Nanobody designs against the UBA domain-containing protein of the nascent polypeptide-associated complex subunit alpha-like family

Target sequence: MAMSVIGDRRSREQKAKQEREKELAKVTIKKEDLELIMTEMETSQAAAERSLRKHMGNIVEALIALTN

Starting nanobody (VHH) sequence: QVQLVESGGGLVQAGGSLRLSCAASGFSGSNGILWWYRQAPGKEREWVAAILRRGGSTWYADSVKGRFTISRDNAKNTVYLQMNSLKPEDTAVYYCNVLIPVGPSRYAPYWGQGTQVTVSA

Predicted complex (target, then binder):
Amino acid sequence: MAMSVIGDRRSREQKAKQEREKELAKVTIKKEDLELIMTEMETSQAAAERSLRKHMGNIVEALIALTN
Amino acid sequence: QVQLVESGGGLVQAGGSLRLSCAASGFSGSNGILWWYRQAPGKEREWVAAILRRGGSTWYADSVKGRFTISRDNAKNTVYLQMNSLKPEDTAVYYCNVLIPVGPSRYAPYWGQGTQVTVSA
């Protein structure tokens, strides 16, 4: 029996999301940048890491994203 | 209560210099980050330079690197943007913005009214 189009799409979307997260986890984070965001902006380590990785280690872009 | 007041804008010839000031008052705490943004007619607002409200870290957009310098005078609660080698493309309203943490992962932005910089050919 063929999977439904909706179920098939959701499975592919979750696999694509998992692959993107795997690629973002490879992004190098400088410890000093992480500590700067956590300390000066009172941001949790998880949120600071996520923002830095999302912006490919670019601390300025990570900081700008906090305004949103 | 919180105020940011920019000053120092004006008309200058290409190649000239201006120094902008952002005087801050009414803030509590010393952490957070101060940005200079600019907005040219018909364009989106873009960041230009940033400085930590404490410590020494600074950052610049590629378009101004080497020409602009951001600095801070803590005694006066004032941040400066020294703009050298100005080009007509630097013409814009310049805004200072302070982003302050106000709780865990919560931030409050404050904006000044802006100061006009016009660079003539």

The site on this vertebrate target combines a nonpolar helical surface (Leu36, Met41, Ile59, Val60, Leu63, Ile64, Leu66 and Thr67) with a polar stretch from Thr39 to Ser44 that includes the acidic Glu40 and Glu42. Numbering runs sequentially along each chain, with no antibody scheme. All structures and effects described here come from computer prediction, and none has been measured. Each design is compared with the template, the best design up to that point.

1. Q: What does I33L, in the binder's CDR1, do to the starting design? A: It is predicted to bind much worse. Ile33 rests against the target's Met41, while the leucine version yields no reliable complex to inspect. Both residues are equally large and greasy, so the position probably depends on shape: isoleucine branches closer to the backbone.

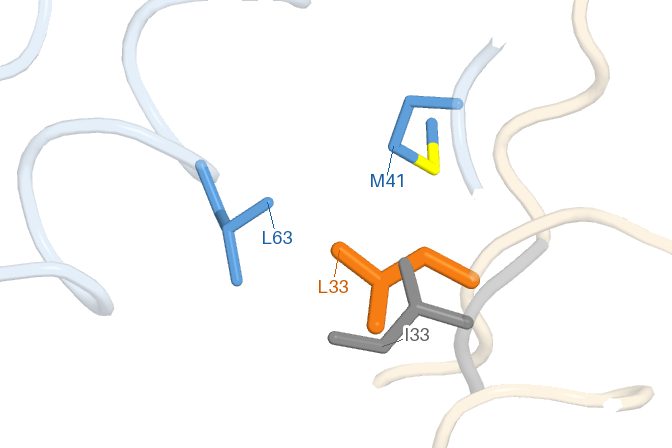
The I33L edit near the target's Met41 and Leu63, with the old side chain gray, the new one orange and target residues blue. Each close-up shows one of several predicted models, with close polar atoms joined by dashes; some don't hold up in repeat predictions, and the text doesn't count them.

2. Q: How does N31K, also in CDR1, fare? A: Predicted binding is improved, and this design becomes the template. Asn31 hydrogen-bonds to the target's Glu42 and to the backbone of Glu40. Lys31 instead reaches the backbone of Thr39 and lies against Glu42, forming a salt bridge with it. A long, positive side chain appears to suit this acidic edge.

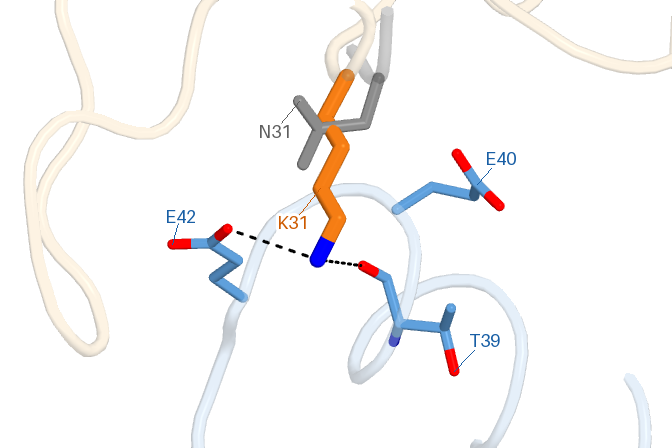
The N31K edit with the target's Thr39, Glu40 and Glu42.

3. Q: What follows from L52S in CDR2? A: The design is predicted to bind far worse. Leu52 covers the target's Leu36 and Glu40, and with serine the model cannot place the binder with confidence. A small polar residue presumably leaves that surface without its nonpolar partner.

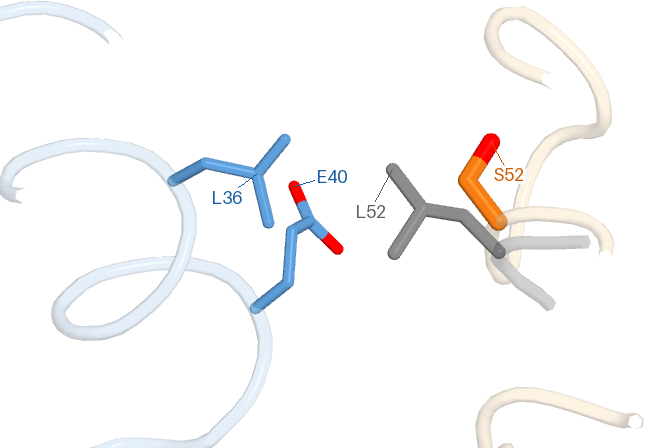
The L52S edit, overlaid on the template's pose, with the target's Leu36 and Glu40.

4. Q: How does an aromatic residue do there, in L52Y? A: Predicted binding is greatly reduced. No dependable pose emerges, so there are no new contacts to explain it. One possibility is that tyrosine's hydroxyl is poorly accommodated where leucine meets the target's Leu36 and Glu40.

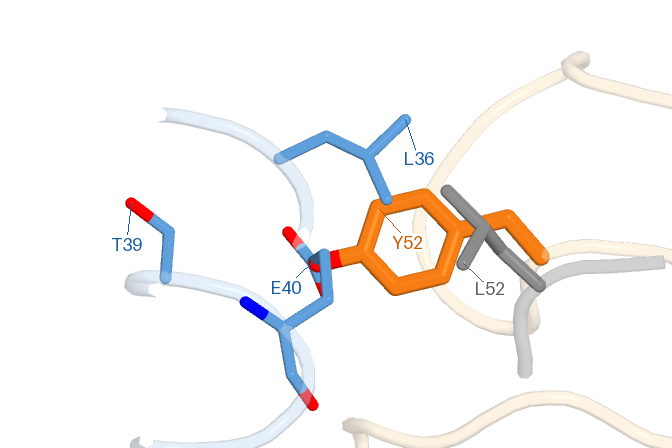
The L52Y edit, superimposed on the template's pose, near the target's Leu36, Thr39 and Glu40.

5. Q: And what of L52H? A: This design too is predicted to bind much worse, and its placement is uncertain. Histidine's polar ring may be a poor substitute for leucine against the target's Leu36. The template keeps Leu52.

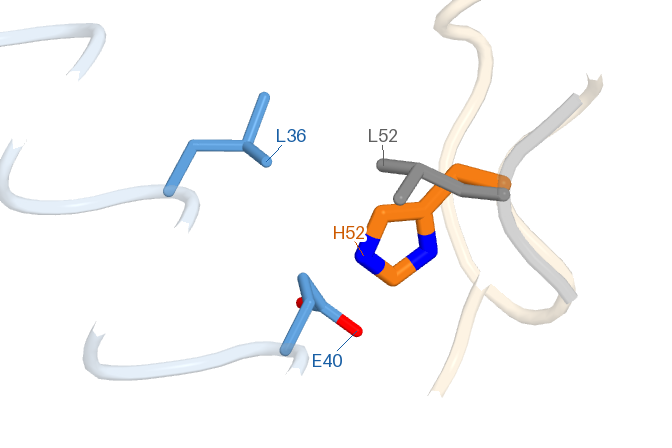
The L52H edit, set on the template's pose, beside the target's Leu36 and Glu40.

6. Q: What happens with K31F in CDR1? A: Predicted binding is sharply reduced, and no trustworthy complex is obtained. Phenylalanine can supply neither lysine's salt bridge to the target's Glu42 nor its hydrogen bond to the Thr39 backbone, which likely accounts for the loss.

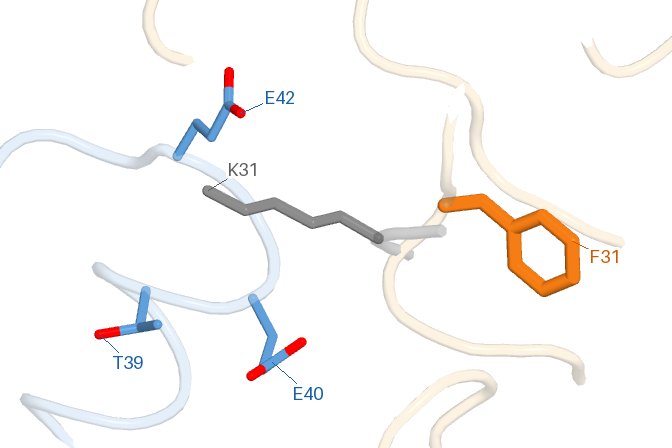
The K31F edit, overlaid on the template's pose, with the target's Thr39, Glu40 and Glu42.

7. Q: What is the effect of a positive charge in CDR3, from P101R? A: The design is predicted to bind far worse. Pro101 touches the target's Met41 and Glu42, whereas arginine gains a salt bridge to Glu42 but leaves Met41. The binder's Lys31 also loses its bond to Thr39, and Gly32 its backbone pairing with Glu40. Proline's packing and stiffness seem to be worth more than an extra ion pair.

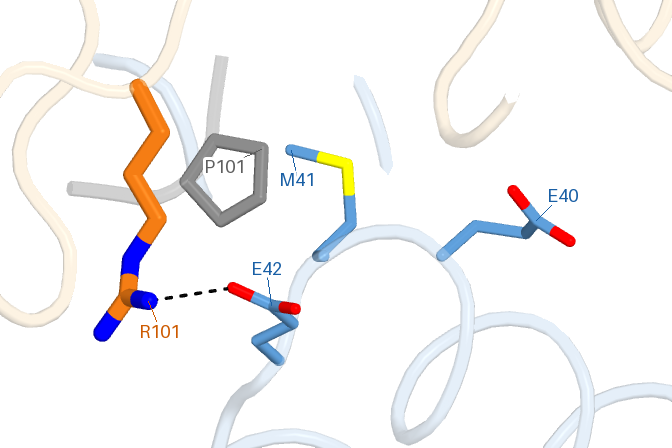
The P101R edit with the target's Glu40, Met41 and Glu42.

8. Q: How does the shorter side chain of L99V, in CDR3, compare? A: It is predicted to bind better, so Val99 joins Lys31 in the template. Valine keeps both of leucine's contacts, with the target's Met41 and Thr67. The gains lie nearby, where the binder's Ile33 now reaches Leu63 and its Tyr107 reaches Thr67. The smaller residue may let its neighbours settle closer to the helix.

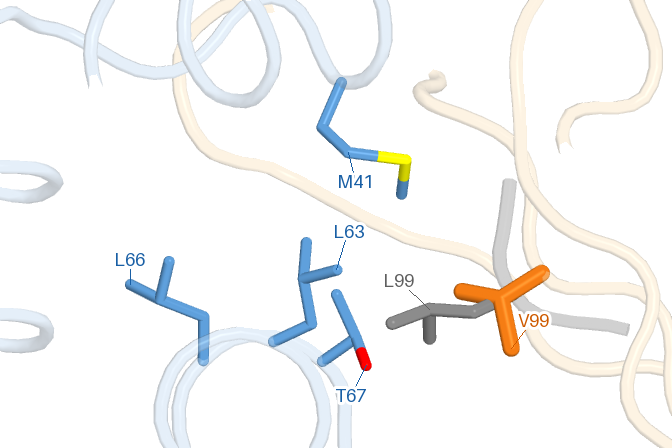
The L99V edit among the target's Met41, Leu63, Leu66 and Thr67.

9. Q: What does Y107M do, further along CDR3? A: Predicted binding is reduced. Tyr107 lies against the target's Met41, Leu66 and Thr67 and hydrogen-bonds to Thr43. Methionine retains only Met41 and Thr67, and the binder's Ser105 loses its bond to the Ser44 backbone. Tyrosine probably suits this spot because it offers both a broad ring and a polar tip.

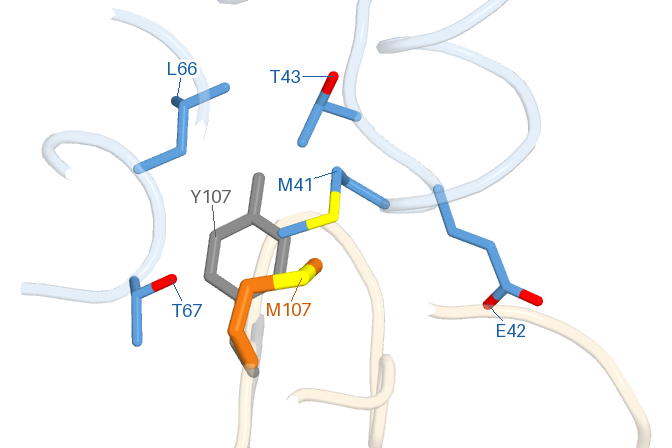
The Y107M edit with the target's Met41, Thr43, Leu66 and Thr67.

10. Q: What comes of L52W in CDR2? A: Predicted binding is essentially unchanged, and the template stays. Tryptophan keeps the target's Leu36 and Glu40 and adds Met41 and Leu63. However, the binder's Ile33 loses Leu63 and its Trp59 loses Leu36, so gains and losses may cancel. A large, mostly nonpolar ring evidently fits in this template.

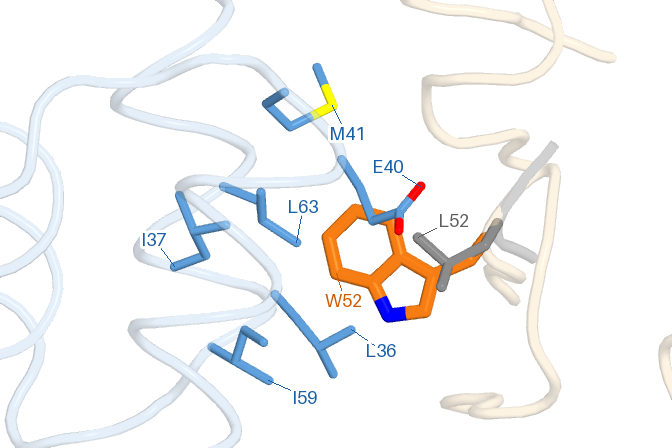
The L52W edit with the target's Leu36, Glu40, Met41 and Leu63.

11. Q: How does I33N, a polar edit in CDR1, turn out? A: The design is predicted to bind much worse. Asparagine gives up isoleucine's packing on the target's Met41 and Leu63 for a hydrogen bond to the Glu40 backbone. The binder's Lys31 also loses Thr39 and Glu42. New bonds from its Arg53 apparently cannot replace a well-fitted nonpolar anchor.

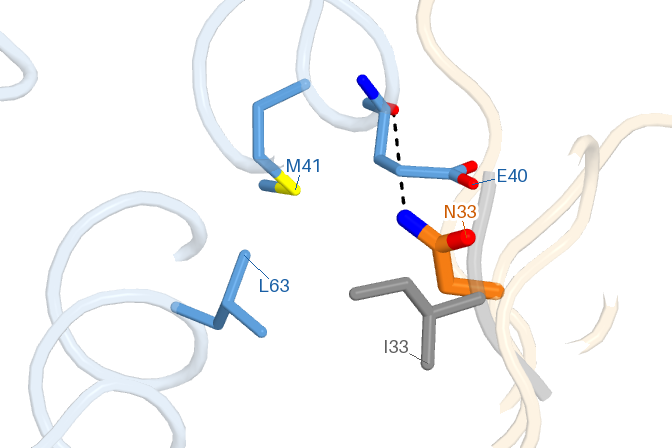
The I33N edit near the target's Glu40, Met41 and Leu63.

12. Q: What happens when G32R adds a side chain in CDR1? A: Predicted binding is greatly reduced. Gly32 pairs backbone to backbone with the target's Glu40. Arginine still bonds to that backbone and forms salt bridges with Glu40 and Glu42, but the direct backbone pairing goes, as do the binder's Lys31 contacts with Thr39 and Glu42. The added side chain seems to disturb how the loop sits.

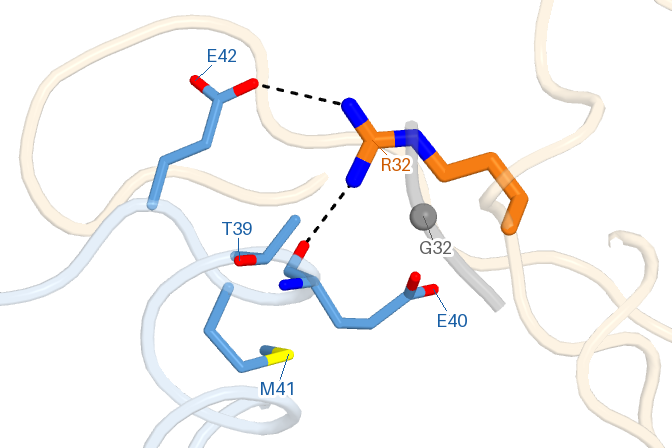
The G32R edit with the target's Thr39, Glu40, Met41 and Glu42.

13. Q: What about another glycine edit, G103L in CDR3? A: The design is predicted to bind about as well as the template, and the edit is not kept. Glycine and leucine alike only graze the target's Glu42, so the new side chain has little to work with. The binder's Val99 loses contact with Met41, at no evident cost.

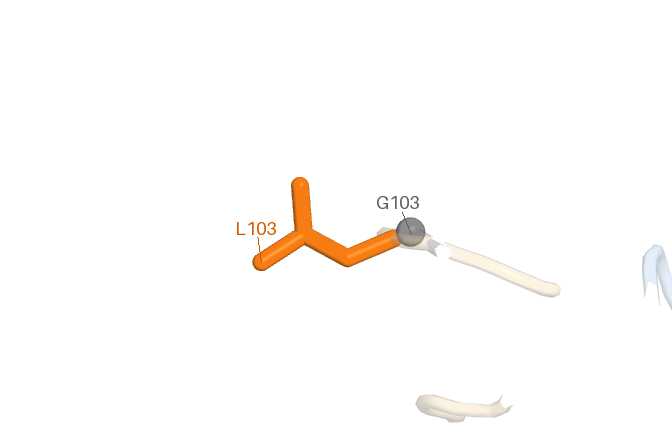
The G103L edit, with no target residue near enough to be shown.

14. Q: What does S57R in CDR2 change? A: Predicted binding stays about level, so Ser57 remains. Serine scarcely reaches the target's Leu36, while arginine lies against it and forms a salt bridge with the target's Asp33. The contacts do not explain the lack of benefit, though exposed salt bridges often contribute little.

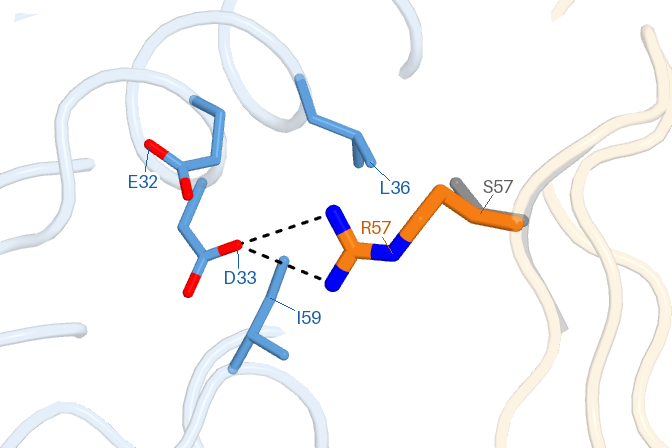
The S57R edit with the target's Glu32, Asp33, Leu36 and Ile59.

15. Q: How does K31S in CDR1 compare with the template? A: It is predicted to bind worse. Serine touches and hydrogen-bonds to the target's Glu42, but lacks lysine's salt bridge and its reach to Thr39. The binder's Ser105 also loses its backbone pairing with Glu42. Taken with asparagine and phenylalanine, this suggests that a polar residue is workable here and a long positive one preferable.

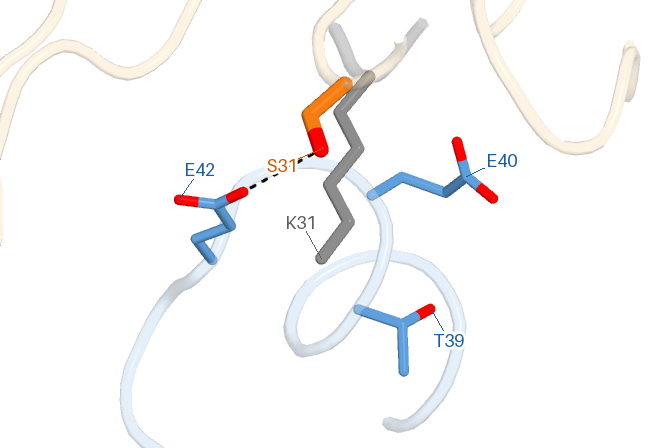
The K31S edit beside the target's Thr39, Glu40 and Glu42.

16. Q: What is the result of G32F? A: The design is predicted to bind far worse. Phenylalanine's backbone still bonds to the target's Glu40, but glycine's backbone-to-backbone pairing is gone. The binder's Lys31 loses its bond to Thr39, and its Ile33 comes off Met41. As with arginine, the loop appears to lack room for the side chain.

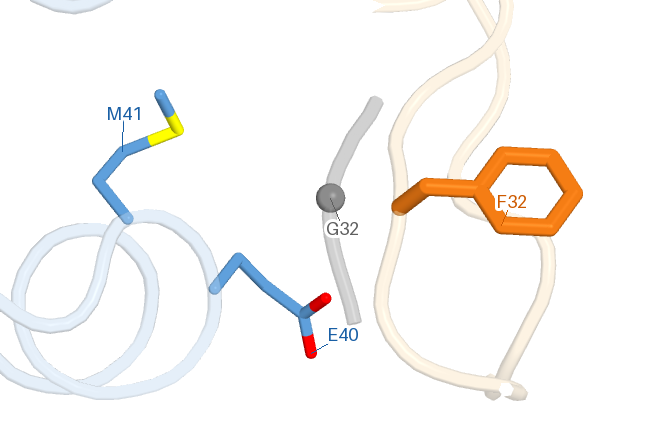
The G32F edit with the target's Glu40 and Met41.

17. Q: And next door, what does I33W do? A: Predicted binding is sharply reduced. Tryptophan keeps the target's Met41 and both touches and hydrogen-bonds to Glu40, but misses Leu63. The binder's Lys31 again loses Thr39 and Glu42. With leucine and asparagine also faring badly, the position seems to need isoleucine's particular shape as well as its nonpolar character.

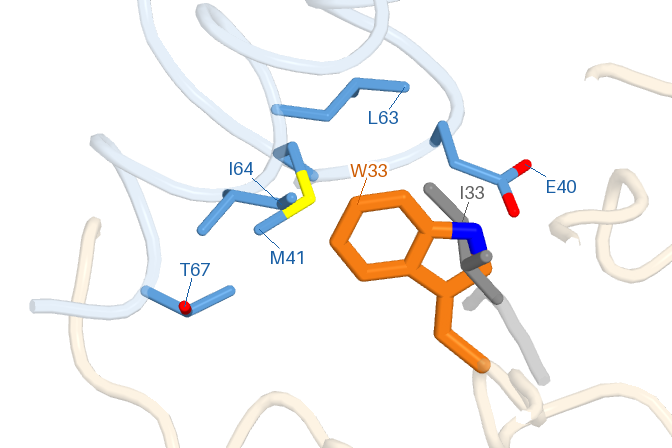
The I33W edit near the target's Glu40, Met41 and Leu63.

18. Q: How does an acidic residue fare in CDR1, with G32E? A: This design is predicted to bind much worse. Glutamate hardly contacts the target's Glu40, so the backbone pairing is lost, and the binder's Ile33 and Val99 both leave Met41. Charge repulsion may contribute, but positive, aromatic and negative replacements all do badly, which points to a need for glycine's small size or backbone freedom.

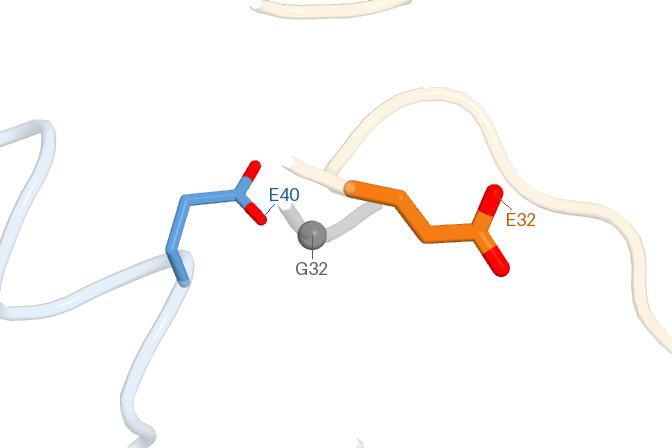
The G32E edit and the target's Glu40, with the template overlaid on the new pose.

19. Q: What does L52F do in CDR2? A: Predicted binding shows no real change, and Leu52 stays. Like tryptophan, phenylalanine adds the target's Met41 and Leu63 to Leu36 and Glu40, while the binder's Ile33 loses Leu63. The contrast with tyrosine suggests that polarity matters more than bulk here, although tyrosine was tried before L99V entered the template.

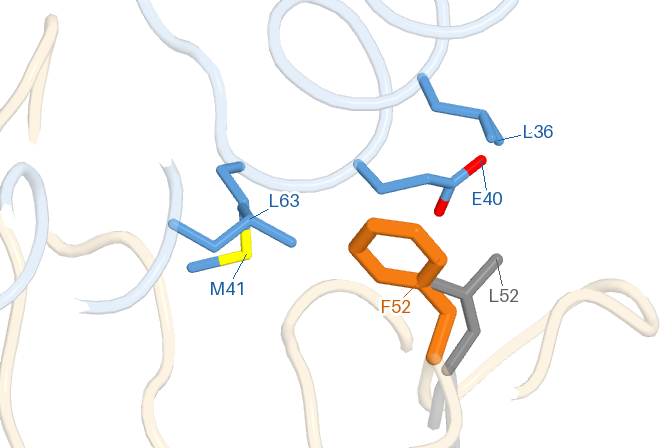
The L52F edit with the target's Leu36, Glu40, Met41 and Leu63.

The best design overall carries N31K and L99V. It is predicted to bind far better than the starting nanobody, and its interface is modelled with confidence.

Final sequence: QVQLVESGGGLVQAGGSLRLSCAASGFSGSKGILWWYRQAPGKEREWVAAILRRGGSTWYADSVKGRFTISRDNAKNTVYLQMNSLKPEDTAVYYCNVVIPVGPSRYAPYWGQGTQVTVSA

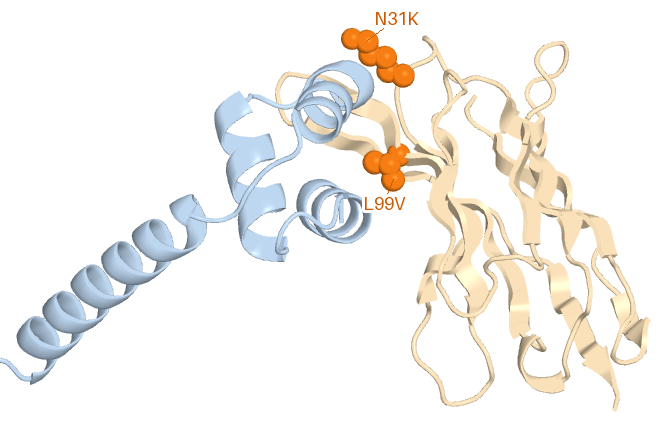
The whole final complex, with the target pale blue, the binder pale orange and the side chains changed by N31K and L99V as orange spheres.

Against this target, the predictions favor a closely fitted nonpolar group around its Met41: isoleucine at binder position 33, valine at 99, proline at 101 and tyrosine at 107, whose hydroxyl can also reach the target's Thr43. Binder position 52 calls for a hydrophobic side chain against Leu36, with leucine, phenylalanine and tryptophan about equal. The binder's Trp35, Trp47 and Trp59 cover the helical surface around Val60, although none of them was varied.

Along the acidic edge, the predictions favor lysine at binder position 31, facing the target's Glu42, and glycine at 32, pairing with the Glu40 backbone. The binder's Arg54 and Ser105, also unvaried, add a salt bridge to Glu40 and a backbone bond to Glu42.

The edits to avoid, by these predictions, are a side chain at binder position 32, a replacement for Ile33, serine, histidine or tyrosine at 52, and loss of the charge at 31 or the ring at 107. A new salt bridge is no guarantee of improvement: arginine makes no predicted difference at 57, and at 32 or 101, where it upsets existing contacts, it is predicted to bind far worse.